Antibody variants against an AlpA family phage regulatory protein

The target is an AlpA family phage regulatory protein from Pseudomonadota, possibly a single domain of it. Its site is mostly helical, mixing nonpolar side chains with polar and charged ones.

Target sequence: MATQIPFHNLPDSALLREKEMIPLLPWSAPTLWRRVKTGSFPQPIRLEGRITCWRWGDVRQWLDAQAQKVAA

Starting antibody Fv: VH: EVQLVQSGAEVKKPGSSVKVSCKASGGIFSRYPLSWVRQAPGQGLEWMGGIFLILGMLNYAQKFQGRVTITADESTSTAYMELSSLRSEDTAVYYCARMPILFKPDGSWGQGTLVTVSS VL: NFMLTQPHSVSESPGKTVTISCTRSSGKISKKLVYWYQQRPGSAPTTVIYRNNKRPSGVPDRFSGSIDSSSNSASLTISGLKTEDEADYYCQSDEWHFYEYVFGGGTKLTVL

Predicted starting complex, target first:
Amino acid sequence: MATQIPFHNLPDSALLREKEMIPLLPWSAPTLWRRVKTGSFPQPIRLEGRITCWRWGDVRQWLDAQAQKVAA
Amino acid sequence: EVQLVQSGAEVKKPGSSVKVSCKASGGIFSRYPLSWVRQAPGQGLEWMGGIFLILGMLNYAQKFQGRVTITADESTSTAYMELSSLRSEDTAVYYCARMPILFKPDGSWGQGTLVTVSS
Amino acid sequence: NFMLTQPHSVSESPGKTVTISCTRSSGKISKKLVYWYQQRPGSAPTTVIYRNNKRPSGVPDRFSGSIDSSSNSASLTISGLKTEDEADYYCQSDEWHFYEYVFGGGTKLTVL
Repeated sequence: MATQIPFHNLPDSALLREKEMIPLLPWSAPTLWRRVKTGSFPQPIRLEGRITCWRWGDVRQWLDAQAQKVAA
Repeated sequence: EVQLVQSGAEVKKPGSSVKVSCKASGGIFSRYPLSWVRQAPGQGLEWMGGIFLILGMLNYAQKFQGRVTITADESTSTAYMELSSLRSEDTAVYYCARMPILFKPDGSWGQGTLVTVSS
Repeated sequence: NFMLTQPHSVSESPGKTVTISCTRSSGKISKKLVYWYQQRPGSAPTTVIYRNNKRPSGVPDRFSGSIDSSSNSASLTISGLKTEDEADYYCQSDEWHFYEYVFGGGTKLTVL
């Protein structure tokens, strides 16, 4: 059976893990973490002190800002 | 390199439906946007809609809303586009394509599927 | 929603330079990304420019892209025209935020 996904856009409160974000970025995982460390990429959230994730809203805003910089 | 292979040409009567498949290889299917684009004879490219599984996104161009259904089967790396209530003006070549996102330059297009709608 | 308007056709001699325009009807083109596709007769489109002015691997450097904010347009420029460049060319822009893609009407390039 073909998989069908919801018609709604991913809500800004959705939480993404590293593996879901890497396809959107020009970097490998080591570069992602370097960028987090230097503050040039949004900081992750720690769920229960163990699970590292990002809010989609933060990632989306960062992506939008990069698109505007490239366009300028 | 991702390759997209589409199902074969179809001849349909007005009022019927067509379902075109697009099988992907050479990448992780859920991690890139996949669009359907059609081209009527002698005409330009027209985006119909697309699916981006890892982000849970699915959208259709307003012109096709209500007539087009895009689905995907991640286990077979295959996307489907079904167009209903066919008319003669739906005669076109239908392409699936990996559409670009900000940092990912993608130029992978299927070979196209000719759908002819005639009585 | 918006439209992307391209000239229907352009022509130029081998060795010369041609520029194909792509004008956005609403919203600022400078705030979105533009892509260019080449389509030869009987073939699927292929990308020649992404992110306004970048070339995929294998695309000759005689293909270039630019944005003109004042005319709200993008341009594809092909220098040193070759007969093999004869094709249809499409610009494309997206609403990444809403997962929507818009193509220009296409431009037929003839190399005389």

All structures and outcomes here are computed predictions, and none is a laboratory measurement. Numbering runs sequentially along each chain, with no antibody scheme. Antibody residues are marked heavy-chain or light-chain; the rest are the target's. Each trial modifies the best design so far, the incumbent, and its mutations are kept only where stated.

Problem: Heavy-chain Leu58 rests against Ile5 and Phe7, and heavy-chain Phe103 against Leu25, Pro26, Trp62, Leu63 and Gln66. What comes of changing leucine 58 to valine and phenylalanine 103 to valine?

Solution: A predicted loss, with no reliable placement of the antibody. Valine probably underfills these largely nonpolar patches, though either mutation could be responsible.

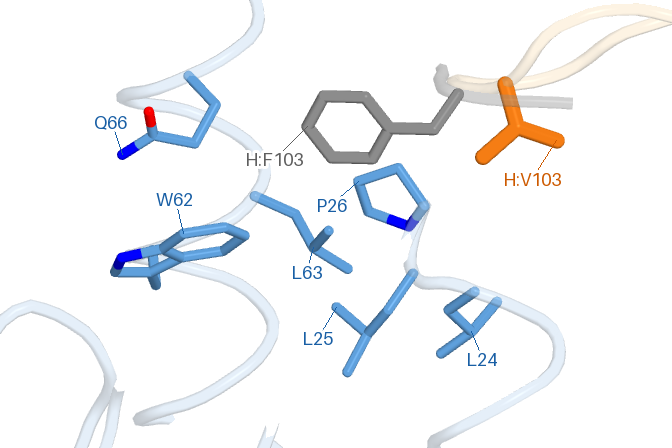
Heavy-chain phenylalanine 103 to valine is overlaid on the earlier pose near Leu25, Pro26 and Trp62, with the old side chain gray, the new orange and target residues blue. Here and below, any dashes link polar atoms that lie close in one sampled model; the text counts only contacts that most of the models share.

Problem: Heavy-chain Leu102 meets Leu63, Gln66 and Ala67, while light-chain Lys32 grazes Ala71. How do leucine 102 to asparagine and lysine 32 to valine fare?

Solution: The pair is expected to hurt. The new contacts are uncertain, but a polar amide may poorly match the helix face that leucine covers.

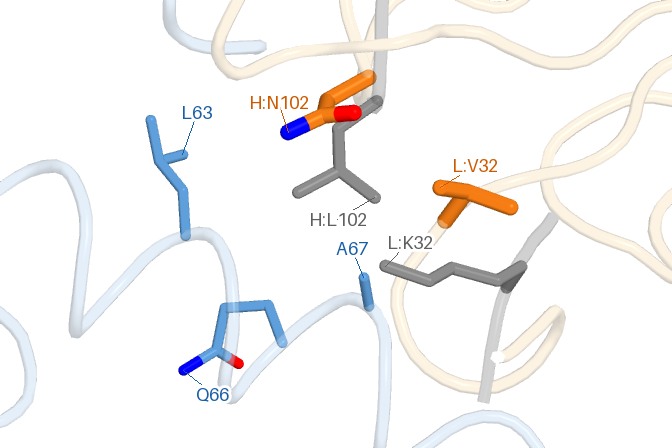
Heavy-chain leucine 102 to asparagine and light-chain lysine 32 to valine appear with Leu63, Gln66 and Ala67.

Problem: Light-chain Arg51 just reaches Val70. What about arginine 51 to glutamine?

Solution: The score is about level. No dependable pose emerges, so contacts cannot explain why.

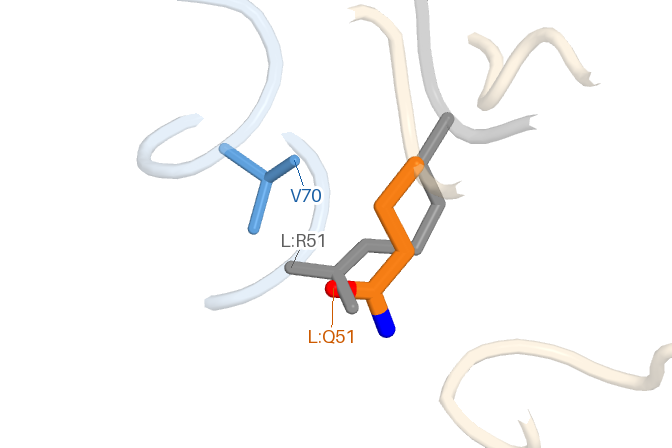
Light-chain arginine 51 to glutamine is shown beside Val70.

Problem: Heavy-chain Phe52 and Leu55 both lie against Leu24, the latter also touching Leu10. What follows from phenylalanine 52 to histidine with leucine 55 to tyrosine?

Solution: The variant is inferior by the score, and its pose is unresolved. More polar rings may suit these target leucines less well.

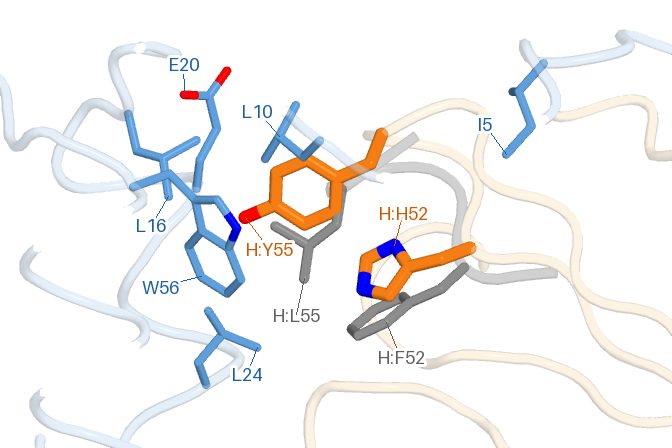
Heavy-chain phenylalanine 52 to histidine and leucine 55 to tyrosine are overlaid on the earlier pose near Leu10 and Leu24.

Problem: Heavy-chain Lys104 hydrogen-bonds to the backbone of Leu25. What does lysine 104 to valine do?

Solution: It brings a predicted loss. The pose is uncertain, but valine's short side chain cannot donate a hydrogen bond, a likely cause.

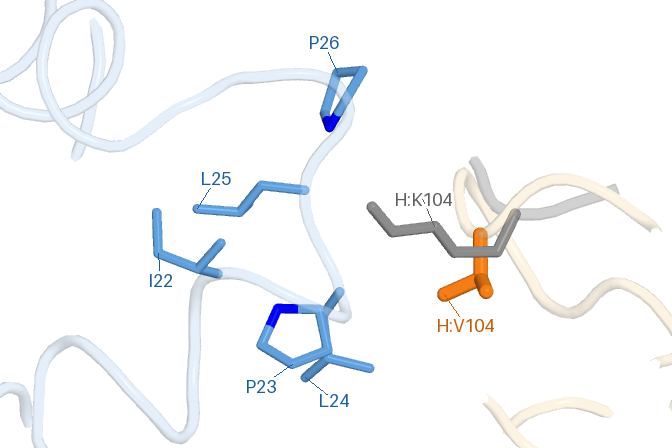
Heavy-chain lysine 104 to valine appears with Pro23, Leu24 and Leu25.

Problem: Light-chain Tyr99 has no lasting target contact. How does tyrosine 99 to threonine compare?

Solution: It gives a large predicted gain and enters the incumbent. The threonine only brushes His8, but elsewhere heavy-chain Leu55 gains Leu16, heavy-chain Lys104 hydrogen-bonds to the Pro23 backbone, and light-chain Phe98 meets Leu24. Removing the bulky ring may let neighboring loops settle closer.

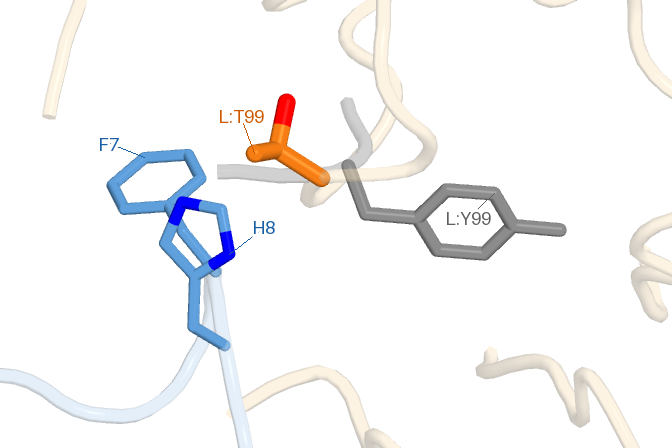
Light-chain tyrosine 99 to threonine is drawn with Phe7 and His8.

Problem: Heavy-chain Arg31 and Ile54 both contact Pro23, and the isoleucine also meets Glu20. What happens with arginine 31 to valine and isoleucine 54 to tyrosine?

Solution: The predicted loss is large, and the antibody cannot be placed with confidence. Tyrosine may crowd the helix, or valine may fall short of Pro23.

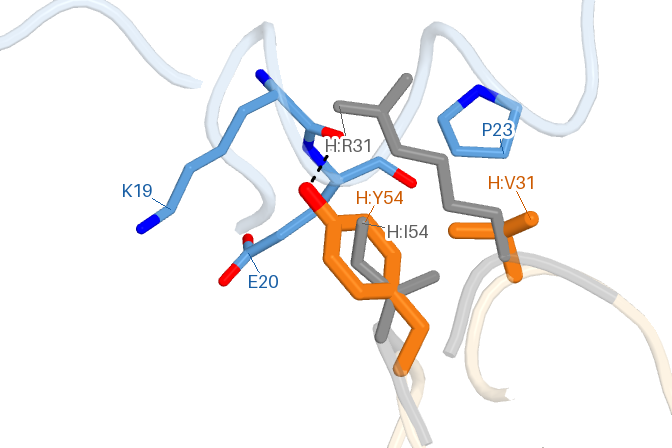
Heavy-chain arginine 31 to valine and isoleucine 54 to tyrosine appear with Lys19, Glu20 and Pro23.

Problem: Light-chain Leu33 sits against Ala67. Does leucine 33 to isoleucine matter?

Solution: The result is roughly a tie. Isoleucine meets Ala71 instead, apparently trading one small nonpolar contact for another.

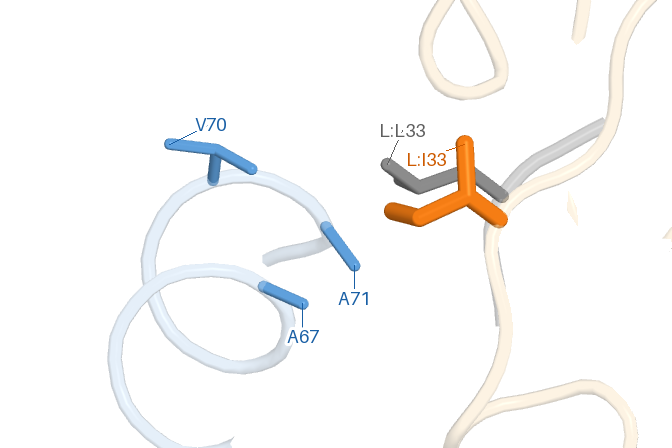
Light-chain leucine 33 to isoleucine is shown with Ala67, Val70 and Ala71.

Problem: Heavy-chain Arg31 leans on Pro23, while light-chain Glu100 has no consistent target partner. What of arginine 31 to histidine with glutamate 100 to leucine?

Solution: The pair is expected to help, and both are kept. Histidine retains Pro23, leucine finds no steady partner, and light-chain His97 loses Trp56. A ring may suit proline, but the contacts do not explain the gain or single out either mutation.

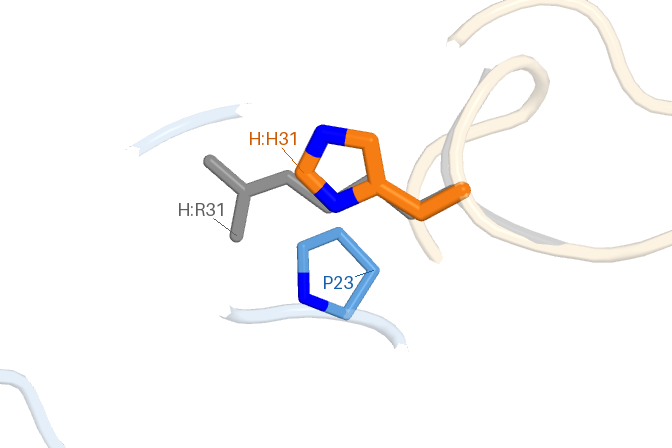
Heavy-chain arginine 31 to histidine is drawn beside Pro23.

Problem: Heavy-chain Ile101 presses on Leu24, and light-chain His97 skims Arg60 and Asp64. Where do isoleucine 101 to leucine and histidine 97 to leucine lead?

Solution: To little predicted change. The pose shifts: heavy-chain Leu101 only grazes Pro23 and Leu24, light-chain Leu97 lies against Arg60 and Leu63, and light-chain Trp96 gains Asn9. These changes may cancel.

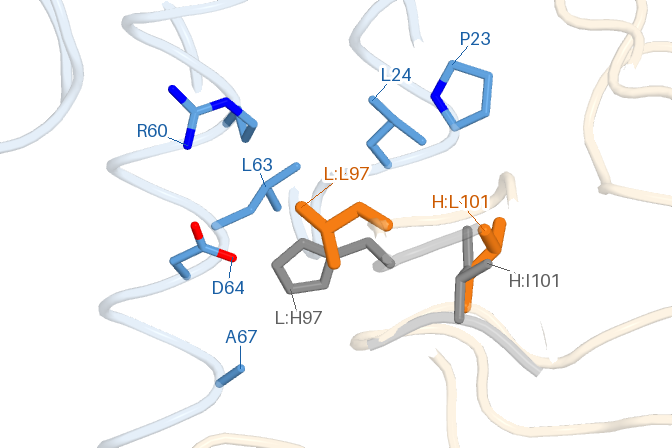
Heavy-chain isoleucine 101 to leucine and light-chain histidine 97 to leucine appear with Pro23, Leu24, Arg60 and Leu63.

Problem: Neither light-chain Asn53 nor light-chain Lys54 touches the target consistently. How do asparagine 53 to lysine and lysine 54 to glutamate fare?

Solution: This variant is superior by the score and becomes the incumbent. The new lysine hydrogen-bonds to the Ala72 backbone, the glutamate brushes Val70, and heavy-chain Ile54 picks up Pro23. Lysine's longer reach may contribute, though it is not tested alone.

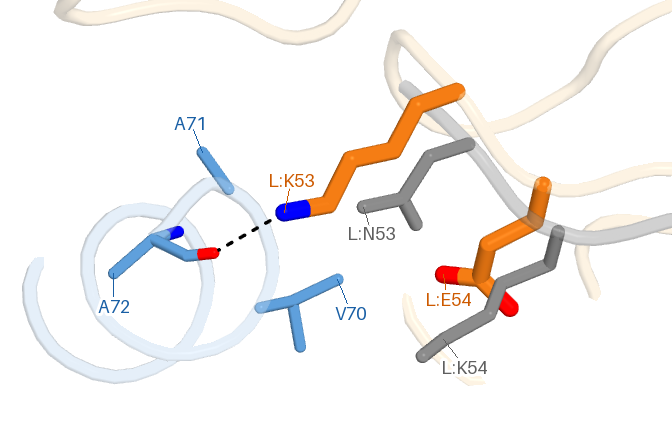
Light-chain asparagine 53 to lysine and lysine 54 to glutamate are shown with Val70, Ala71 and Ala72.

Problem: Light-chain Phe98 contacts Leu24, while light-chain Thr99 now lacks a steady contact. What results from phenylalanine 98 to arginine and threonine 99 to serine?

Solution: The score hardly moves. Arginine meets Asn9 and serine stays unengaged. Elsewhere, contacts form with Leu10 and Leu63, and others with Glu20, Asp64 and Ala67 lapse. Light-chain Trp96 takes up Leu24, perhaps compensating for the missing ring.

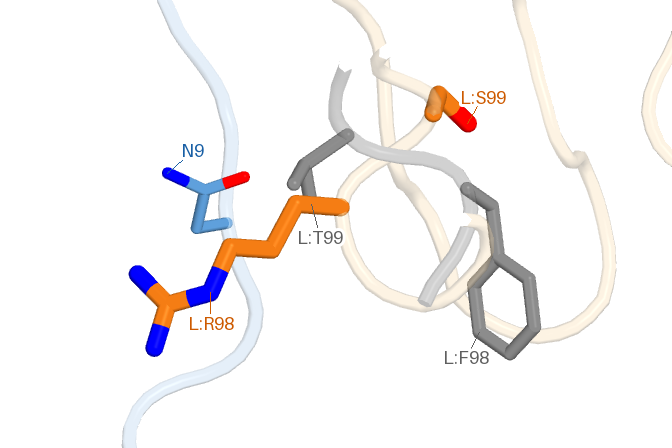
Light-chain phenylalanine 98 to arginine and threonine 99 to serine appear near Asn9, with the old antibody overlaid on the new pose.

Problem: Heavy-chain Met57 touches Leu10, and light-chain Leu100 has no stable contact. What about methionine 57 to threonine and leucine 100 to threonine?

Solution: The predicted effect is about neutral. Heavy-chain Thr57 still reaches Leu10, which may suffice, and light-chain Thr100 remains unengaged. Heavy-chain Leu55 trades Glu20 for Leu10, and light-chain Leu33 loses Ala67.

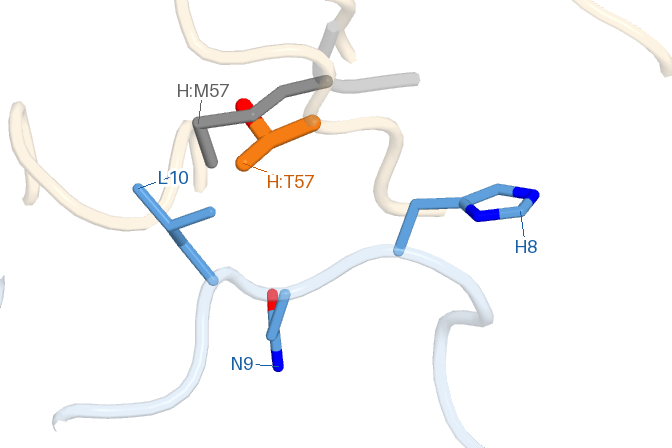
Heavy-chain methionine 57 to threonine is drawn with His8, Asn9 and Leu10.

Problem: Heavy-chain Ile101 rests on Leu24, and light-chain Lys31 grazes Gln68. What do isoleucine 101 to proline and lysine 31 to arginine do?

Solution: Together they are expected to hurt greatly. Arginine settles against Gln68 and contacts form with Leu10 and Leu63, but proline gives up Leu24, heavy-chain Leu102 loses Gln66 and Ala67, and heavy-chain Leu55 loses Glu20. Proline's constrained backbone may distort the heavy-chain CDR3 loop.

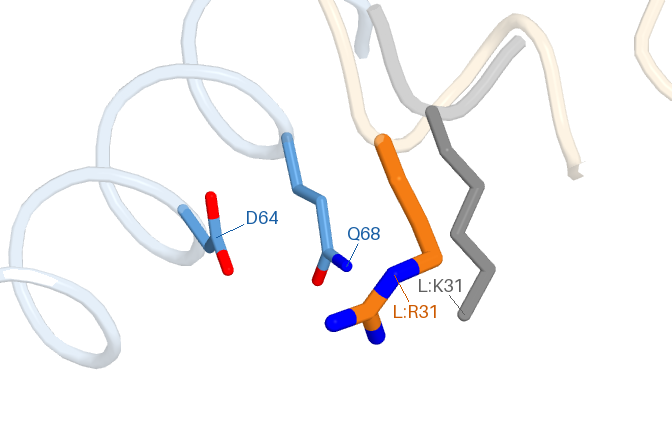
Light-chain lysine 31 to arginine is shown with Asp64 and Gln68.

Problem: Heavy-chain Leu55 lies among Leu16, Glu20 and Leu24, while light-chain Glu54 brushes Val70. How do leucine 55 to aspartate and glutamate 54 to aspartate compare?

Solution: The variant is far inferior by the score and has no trustworthy pose. A carboxylate between two leucines and near Glu20 is probably costly, although the light-chain mutation may contribute.

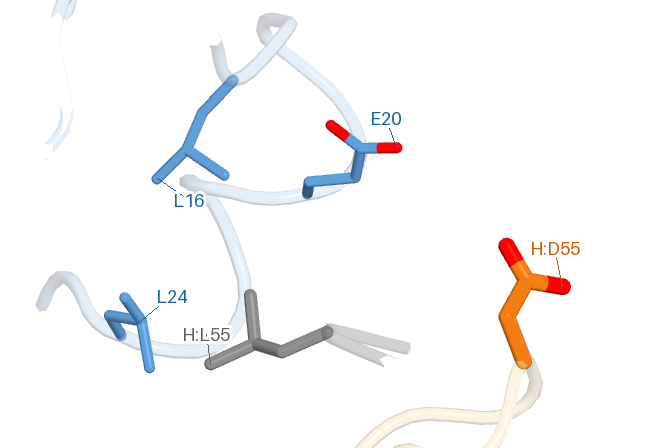
Heavy-chain leucine 55 to aspartate is overlaid on the earlier pose near Leu16, Glu20 and Leu24.

The best design overall combines heavy-chain His31 with light-chain Lys53, Glu54, Thr99 and Leu100. It is far superior to the start by the score, and its interface is predicted with moderate confidence.

Final sequence: VH: EVQLVQSGAEVKKPGSSVKVSCKASGGIFSHYPLSWVRQAPGQGLEWMGGIFLILGMLNYAQKFQGRVTITADESTSTAYMELSSLRSEDTAVYYCARMPILFKPDGSWGQGTLVTVSS VL: NFMLTQPHSVSESPGKTVTISCTRSSGKISKKLVYWYQQRPGSAPTTVIYRNKERPSGVPDRFSGSIDSSSNSASLTISGLKTEDEADYYCQSDEWHFTLYVFGGGTKLTVL

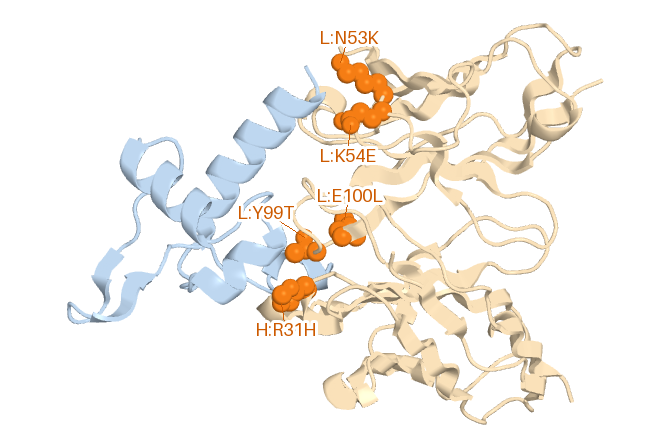
The final complex shows the target in pale blue and the antibody in pale orange, with side chains that differ from the start as orange spheres.

The predictions favor nonpolar cover around Leu16, Pro23 and Leu24, supplied by heavy-chain Phe52, Ile54, Leu55 and Ile101. They also favor large nonpolar side chains at heavy-chain 102 and 103, spanning Leu25, Pro26 and the target's last helix, which light-chain Leu33, Trp96 and His97 also contact. Long hydrogen-bond donors appear to suit heavy-chain 104 and perhaps light-chain 53, histidine fits heavy-chain 31, and a small residue is preferred at light-chain 99.

The clearest things to avoid are tyrosine at light-chain 99 and valine at heavy-chain 104. Paired mutations also caution, less certainly, against heavy-chain changes that add polarity at 52, 55 or 102, add bulk at 54, put proline at 101 or shrink 103.